# Nanobody variants against a dioxygenase ferredoxin component

The target is the ferredoxin component of the naphthalene 1,2-dioxygenase/salicylate 5-hydroxylase systems from Pseudomonadota.

Target sequence: MSNNWIEIINIDDIPEDDVIGVNVSGQNIALYKVDGEVFATDNLCTHGHALLSDGFLEDGEIECPLHQGRFCVKSGKAMSEPLTEDIKTYATRTEGNQVFLAMS

Starting nanobody, numbered sequentially along the chain: QVQLQESGGGLVQPGGSLRLSCAASGSTINFLYVGWYRQTPGNQRELVATIFEGDDTSYADSLKGRFTISRENAENTVYLQMNSLKPEDTAIYYCKYTLYIEDFREYKYWGQGTQVTVSS

Backbone model:
Amino acid sequence: MSNNWIEIINIDDIPEDDVIGVNVSGQNIALYKVDGEVFATDNLCTHGHALLSDGFLEDGEIECPLHQGRFCVKSGKAMSEPLTEDIKTYATRTEGNQVFLAMS
Amino acid sequence: QVQLQESGGGLVQPGGSLRLSCAASGSTINFLYVGWYRQTPGNQRELVATIFEGDDTSYADSLKGRFTISRENAENTVYLQMNSLKPEDTAIYYCKYTLYIEDFREYKYWGQGTQVTVSS
Repeated sequence: MSNNWIEIINIDDIPEDDVIGVNVSGQNIALYKVDGEVFATDNLCTHGHALLSDGFLEDGEIECPLHQGRFCVKSGKAMSEPLTEDIKTYATRTEGNQVFLAMS
Repeated sequence: QVQLQESGGGLVQPGGSLRLSCAASGSTINFLYVGWYRQTPGNQRELVATIFEGDDTSYADSLKGRFTISRENAENTVYLQMNSLKPEDTAIYYCKYTLYIEDFREYKYWGQGTQVTVSS
């Protein structure tokens, strides 16, 4: 149950220092590539109804486009106002060029 | 392929109102959400309002309750009601659809924009 790895995307389809959104098993997930490593969070900002995949990634932090709250993409920690909640992260694994996401 | 047509822009005096429309044609299967953006010359597009498929809405703080986003599913159209307009609201307004189609990747579609000018 806890090791539900799903192959989702080729790593080359994720732009470096940027974010894309994917729908995995009905969940809206944001994928980030930072220094060649993939990280994943929920795509919906915890403060307002906006997508992090529309936001701005800089120095490993994703800024929500609506109210400019920032999360650490590695840990999901809320790093700035107006955020009051951390965002859920998901484990990723890369085998060859294929990225896998753990859904649990 | 989704195509978007904005309309409803124009010239209005301060304190006036406008209603922008964004009509979508093509596939809207797996609709996720729609955002209205605005852009002034030399600046990045600013997200001002969002609506999700469940009609949850959010707004940029700078609007202070003057704008309302809504949608009409039967006509595949999203609206932005803009009240108490100020000169600072002068911009090109764009709608943007985000949705998932068959390959589970999000797709983003932009309209062509509609000019809103607020001046006395």

All structures and all effects on binding described here are computational predictions, not measurements.

Trial 1. The changes L32I in CDR1 and Y100W and R105V in CDR3 are predicted to weaken binding relative to the starting design, which remains the reference. Binder R105 forms a salt bridge with target D13, whereas the short, neutral valine only grazes target I9, G21 and V22. The larger W100 extends its packing from target N23 to V22 and N28, and I32 stays peripheral. Binder E106 also loses its hydrogen bond to target N43. The missing charge pair plausibly outweighs the added packing.

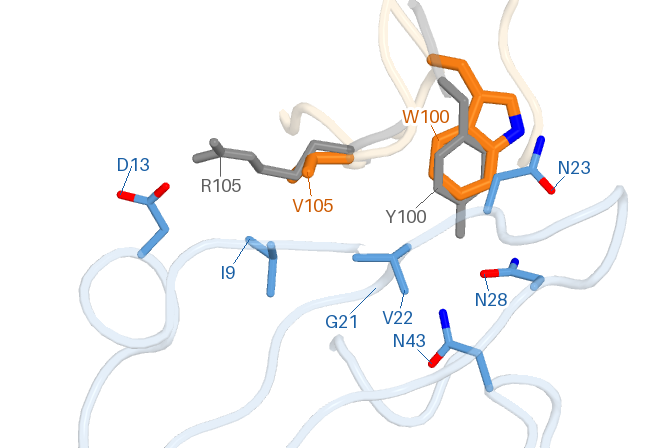
Y100W and R105V near target D13, V22, N23 and N28, with old side chains gray, new ones orange and target residues blue. These views use one predicted model apiece and draw its polar contacts as dashes; some don't hold up in repeat predictions, and the text doesn't count them.

Trial 2. L32I and Y33D in CDR1, with F104Y in CDR3, leave predicted binding about the same, and the reference stays. I32 and D33 both pack against target L51, although the aspartate brings a negative charge close to target D54. Binder T50, in CDR2, loses its hydrogen bond to the backbone of target H49. Y104 keeps the backbone-to-backbone hydrogen bond with target N23, which needs no particular side chain.

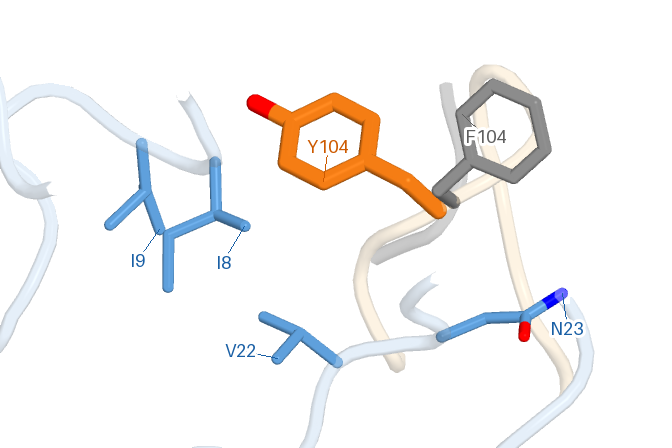
F104Y beside target I8, I9, V22 and N23.

Trial 3. Making T98M, Y100F and K108Q, all in CDR3, is predicted to weaken binding, so none is kept. Binder K108 forms a salt bridge with target D54 and a hydrogen bond to the backbone of target S53, while the uncharged glutamine finds no stable partner. The bridge from binder R105 to target D13 also disappears. M98 spreads from target L51 to S53 and D54, and F100 adds V22 and N28, but this packing apparently cannot replace the charge pairs.

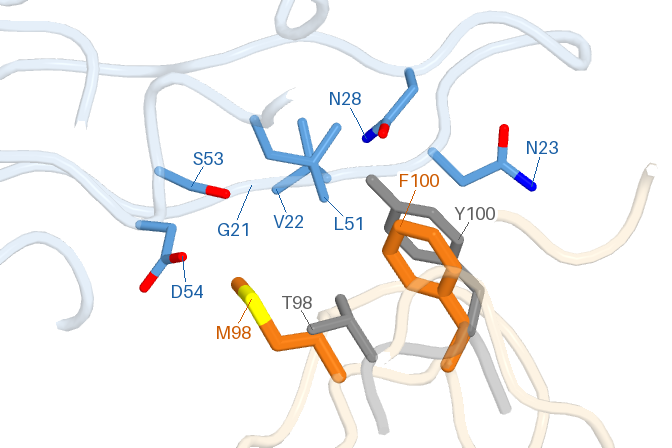
Y100F and T98M with target V22, N23, N28, L51, S53 and D54.

Trial 4. Y59F in CDR2, with F104R and E106T in CDR3, is predicted to weaken binding and is dropped. F59 and R104 retain their backbone bonds to target H67 and N23, respectively. Threonine at binder 106 keeps the backbone pairing with target G21, but lacks glutamate's reach and loses the side-chain hydrogen bonds to target G21, N43 and S53. These losses, along with that of binder R105's bridge to target D13, are the likely cost.

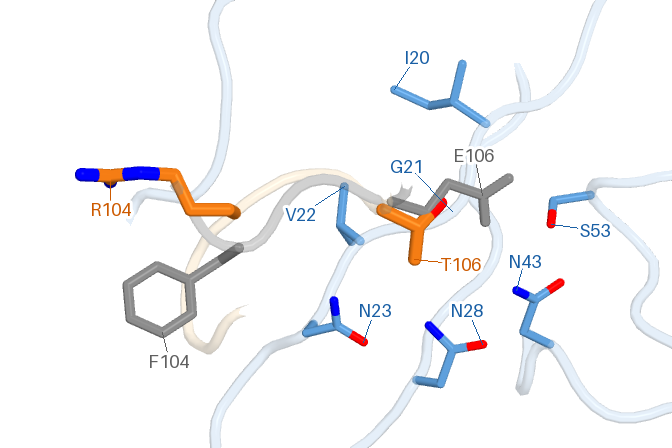
E106T and F104R near target G21, N23, N43 and S53.

Trial 5. With F52L and S58N in CDR2 and F104Y in CDR3, predicted binding is essentially unchanged, and the reference stands. The smaller L52 still rests on target L44 and H49 but no longer reaches L51. N58, polar like serine, preserves the hydrogen bond to the backbone of target H49, and Y104 adds packing on target I8. Binder D56 gains a bond to target H49 while binder E106 loses its bond to target N43, so gains and losses may cancel.

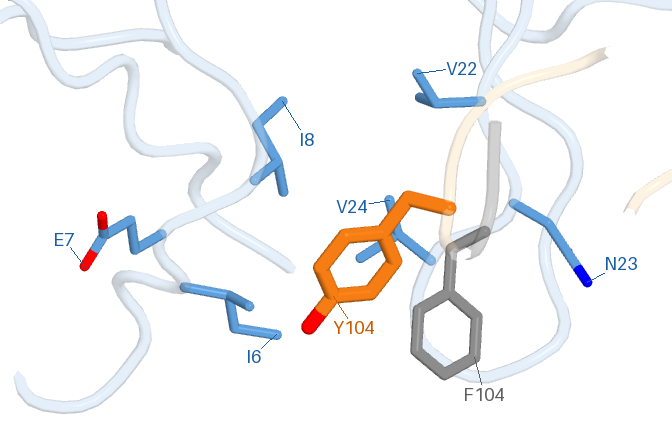
F104Y with target I8, V22, N23 and V24.

Trial 6. L32P in CDR1, S58G in CDR2 and R105P in CDR3 make little difference to predicted binding and are not adopted. P32 has no lasting contact, G58 gives up serine's bond to the backbone of target H49, and P105 loses the salt bridge to target D13. Binder Y100 takes over from T98 on target L51. The contacts do not explain why these losses are tolerated, but the D13 bridge is evidently not essential in every combination.

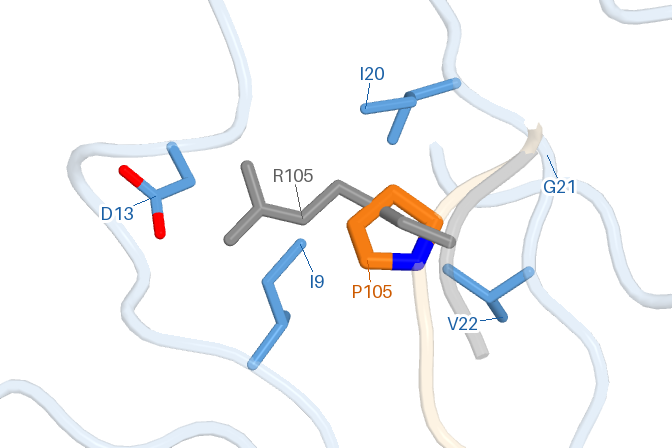
R105P near target I9, D13, I20, G21 and V22.

Trial 7. Y33E in CDR1, with Y100W and F104G in CDR3, is predicted to strengthen binding, and this variant becomes the reference. The broad indole of W100 covers target G21, V22, N23 and N28, where tyrosine packs only on N23. G104 keeps the backbone bond to target N23, and E33 still packs on target L51 despite lying near the like-charged D54. Binder E106's bond to target N43 is lost. Wider packing with R105 retained, unlike in trial 1, may explain the gain, though no change is tested alone.

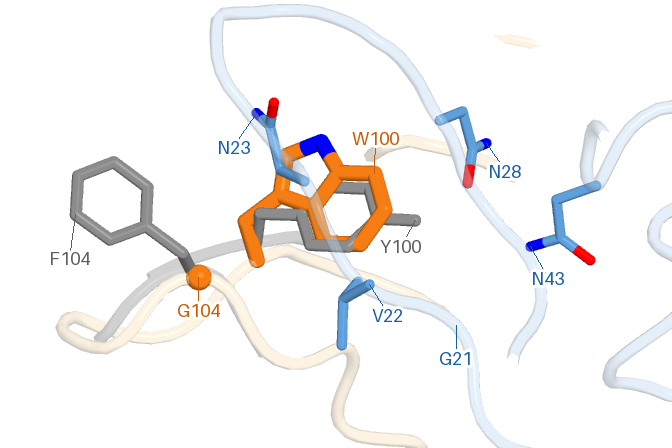
Y100W and F104G with target G21, V22, N23 and N28.

Trial 8. F52M in CDR2, with T98F and E106V in CDR3, is predicted to weaken binding sharply and is discarded. The variant cannot be placed reliably on the target, so its contacts are unknown. In the reference, binder F52 covers target L44, H49, A50 and L51, binder T98 lies against L51, and binder E106 hydrogen-bonds to target G21 and S53. Valine cannot make glutamate's side-chain bonds, and phenylalanine may crowd position 98.

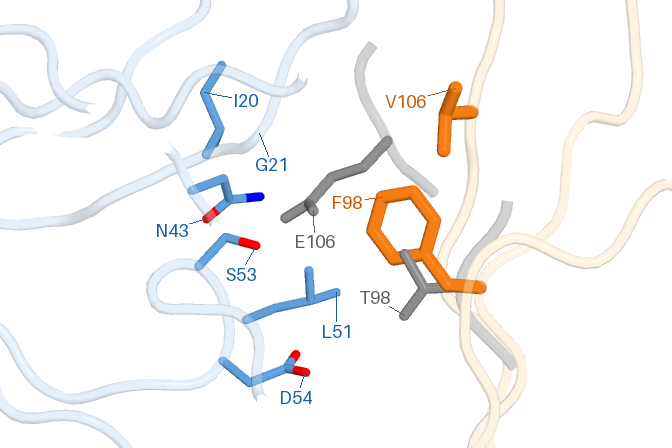
E106V and T98F, laid onto the reference's pose, near target G21, L51, S53 and D54.

Trial 9. Predicted binding weakens with T50P in CDR2 and T98V and R105E in CDR3, so the reference is retained. Proline touches target L66 but has no hydroxyl to replace threonine's bond to the backbone of target H49, and V98 only skims target L51. E105 now carries the same charge as target D13 and rests on target I20 instead. CDR3 appears to shift: binder D103 gains bonds to target N23 and S25, while binder W100 leaves target G21 and V22.

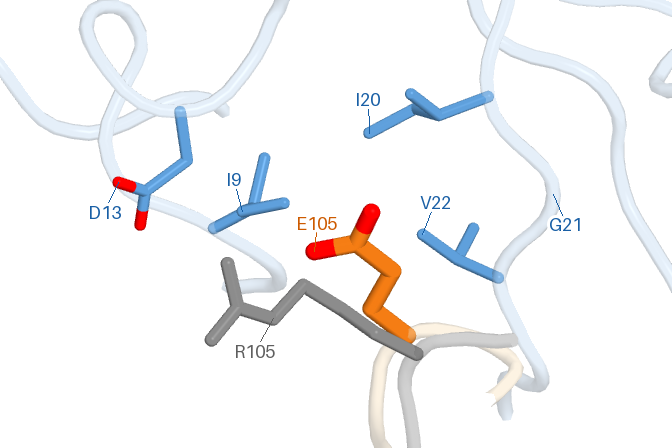
R105E near target I9, D13 and I20.

Trial 10. L32I in CDR1, with E53N and S58G in CDR2, is predicted to strengthen binding, and all three changes pass into the new reference. I32 packs on target L51 as leucine does, and binder position 53 has no steady contact before or after. G58 loses serine's packing and hydrogen bond at target H49. The contacts do not account for the gain, although removing a negative charge could help against an acidic target.

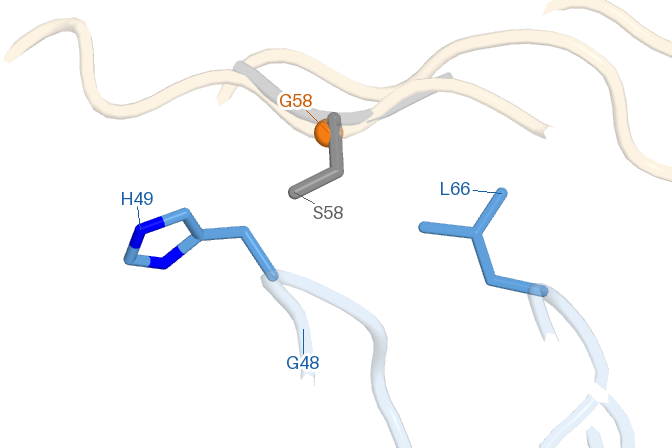
S58G beside target G48, H49 and L66.

Trial 11. The combination of I32V in CDR1, Y59K in CDR2 and W100F in CDR3 is predicted to weaken binding and is set aside. V32 still packs on target L51, but the smaller ring of F100 no longer covers target G21. K59 loses the backbone hydrogen bond to target H67, and binder D56 comes off target H49. Looser contact in both CDR2 and CDR3 may be responsible.

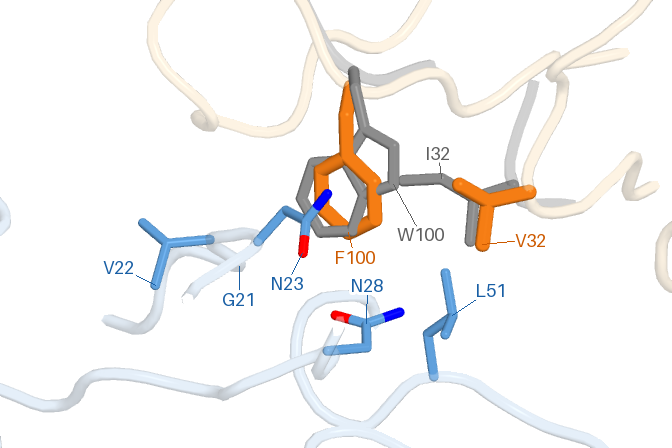
W100F and I32V with target G21, V22, N23, N28 and L51.

Trial 12. F52W in CDR2, with W100Y and R105Q in CDR3, is predicted to weaken binding greatly, and the reference stays. W52 keeps phenylalanine's packing and adds a hydrogen bond to the backbone of target H49. However, Y100 packs only on target N23, and neutral Q105 trades target I9 and D13 for I20. Binder E106 swaps its side-chain bond to target G21 for bonds to N28 and N43, and binder E33 leaves target L51. The disturbed CDR3 contacts are a likely cause.

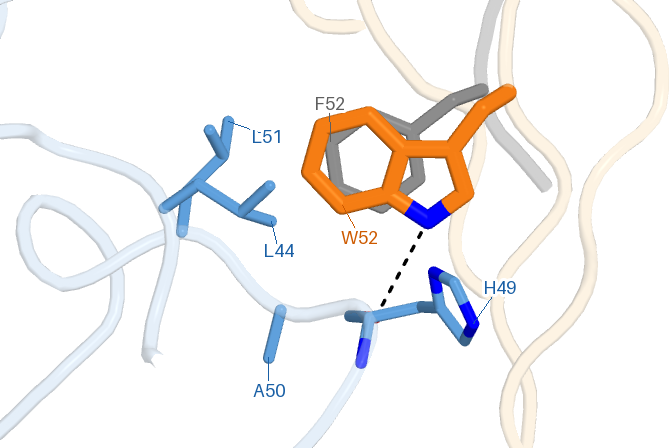
F52W with target L44, H49, A50 and L51.

Trial 13. G58Q in CDR2, with R105Y and E106Y in CDR3, brings a large predicted weakening of binding and is not kept. No dependable pose emerges. Adjacent bulky rings replace the charged side chains that engage target D13, G21 and S53, and glutamine adds bulk near target H49. As in trial 8, E106 is among the residues replaced, which suggests that it helps position the nanobody.

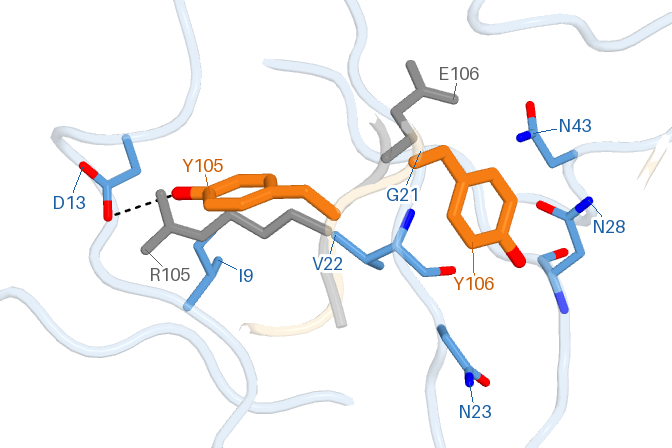
E106Y and R105Y near target I9, D13, G21 and N43.

Trial 14. E33R in CDR1, F52W in CDR2 and K108T in CDR3 are together predicted to weaken binding severely, and all are dropped. R33 gains a salt bridge to target D54 and a hydrogen bond to target S53, but the short T108 loses lysine's bonds to those same residues. W52 now packs only on target H49, binder T50 and D56 lose their contacts with H49, and binder I32 leaves target L51. The new charge pair apparently cannot offset this wider disruption.

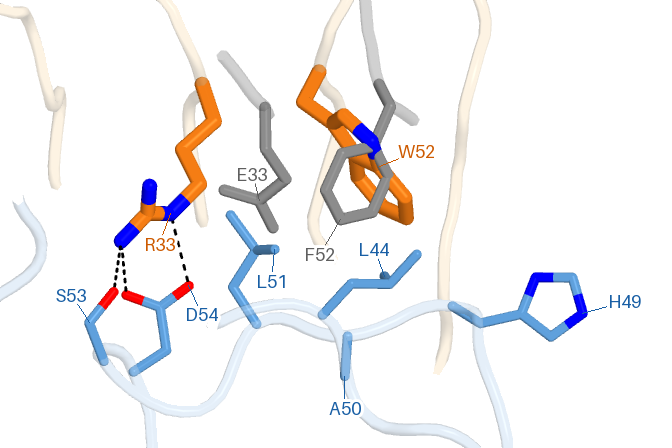
F52W and E33R with target L44, H49, L51, S53 and D54.

Trial 15. N30G in CDR1, D56P in CDR2 and R105V in CDR3 are predicted to weaken binding, leaving the reference in place. Binder position 30 makes no steady contact either way, and P56 still packs on target H49. V105 gives up the packing on target I9 and the bridge to D13, while neighboring binder E106 loses its side-chain bond to target G21 and gains one to N43. The resemblance to trial 1 points toward R105V, without isolating it.

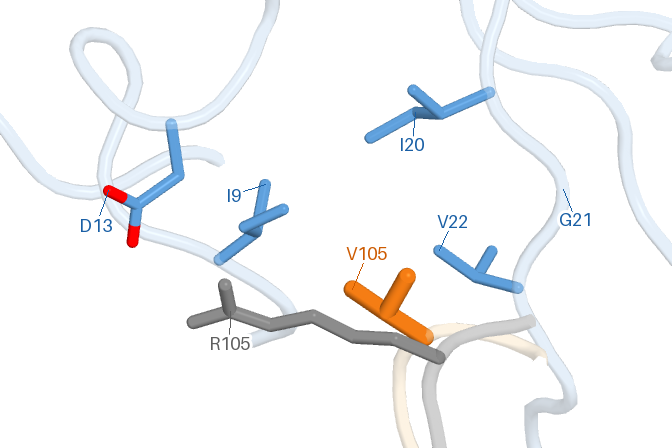
R105V near target I9, D13, I20, G21 and V22.

Trial 16. With I32F in CDR1, Y59L in CDR2 and K108H in CDR3, binding is predicted to weaken, and the changes are not kept. The larger F32 reaches target N28 as well as L51, and L59 retains the backbone bond to target H67. Histidine, shorter than lysine and mostly neutral, loses the bonds to target S53 and D54. Binder T98 also comes off target L51, and binder W100 moves from target G21 and V22 toward G26, which may add to the cost.

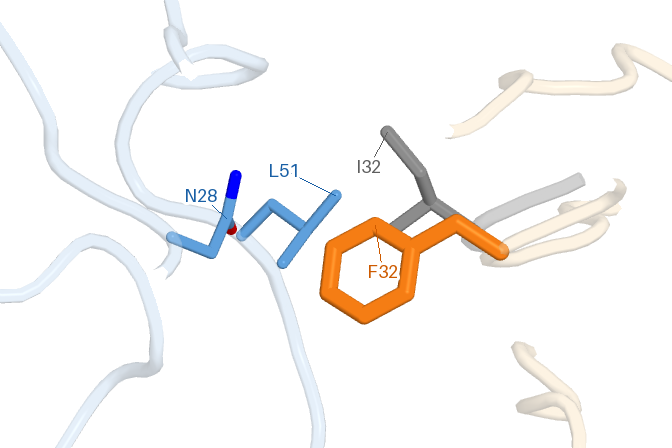
I32F beside target N28 and L51.

The best design is the reference from trial 10, carrying L32I, Y33E, E53N, S58G, Y100W and F104G. It is predicted to bind far more strongly than the starting design, with a confidently modelled interface.

Final sequence: QVQLQESGGGLVQPGGSLRLSCAASGSTINFIEVGWYRQTPGNQRELVATIFNGDDTGYADSLKGRFTISRENAENTVYLQMNSLKPEDTAIYYCKYTLWIEDGREYKYWGQGTQVTVSS

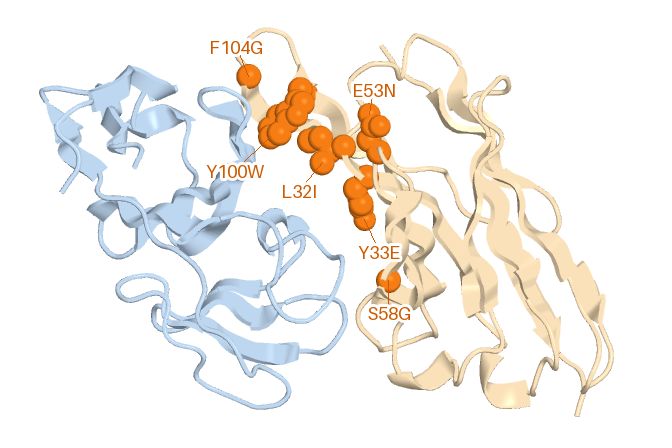
The whole final complex, with the target pale blue, the binder pale orange and side chains that differ from the start as orange spheres.

The predictions favor a CDR3 that lies along target G21 to N23, with a broad tryptophan at binder 100 and a glutamate at 106 bonding to target G21 and S53. Position 104 bonds through its backbone, so glycine suffices. Long, positive side chains suit the target's aspartates: binder R105 for D13, and binder K96 and K108 for D54.

Around target H49 and L51, the predictions favor moderately sized packing residues, namely binder I32, F52 and T98, with T50 supplying a hydroxyl. Binder 33 tolerates an acid, and 58 needs no side chain. Framework L47 packs on target P65 and L66, while binder Y59's backbone and D61 hydrogen-bond to target H67.

The changes to avoid are replacing E106 or K108, shrinking W100, enlarging F52 to tryptophan and, in most combinations, replacing R105. Because changes come in groups, these preferences are inferences, but extra packing seldom makes up for a lost salt bridge in these predictions.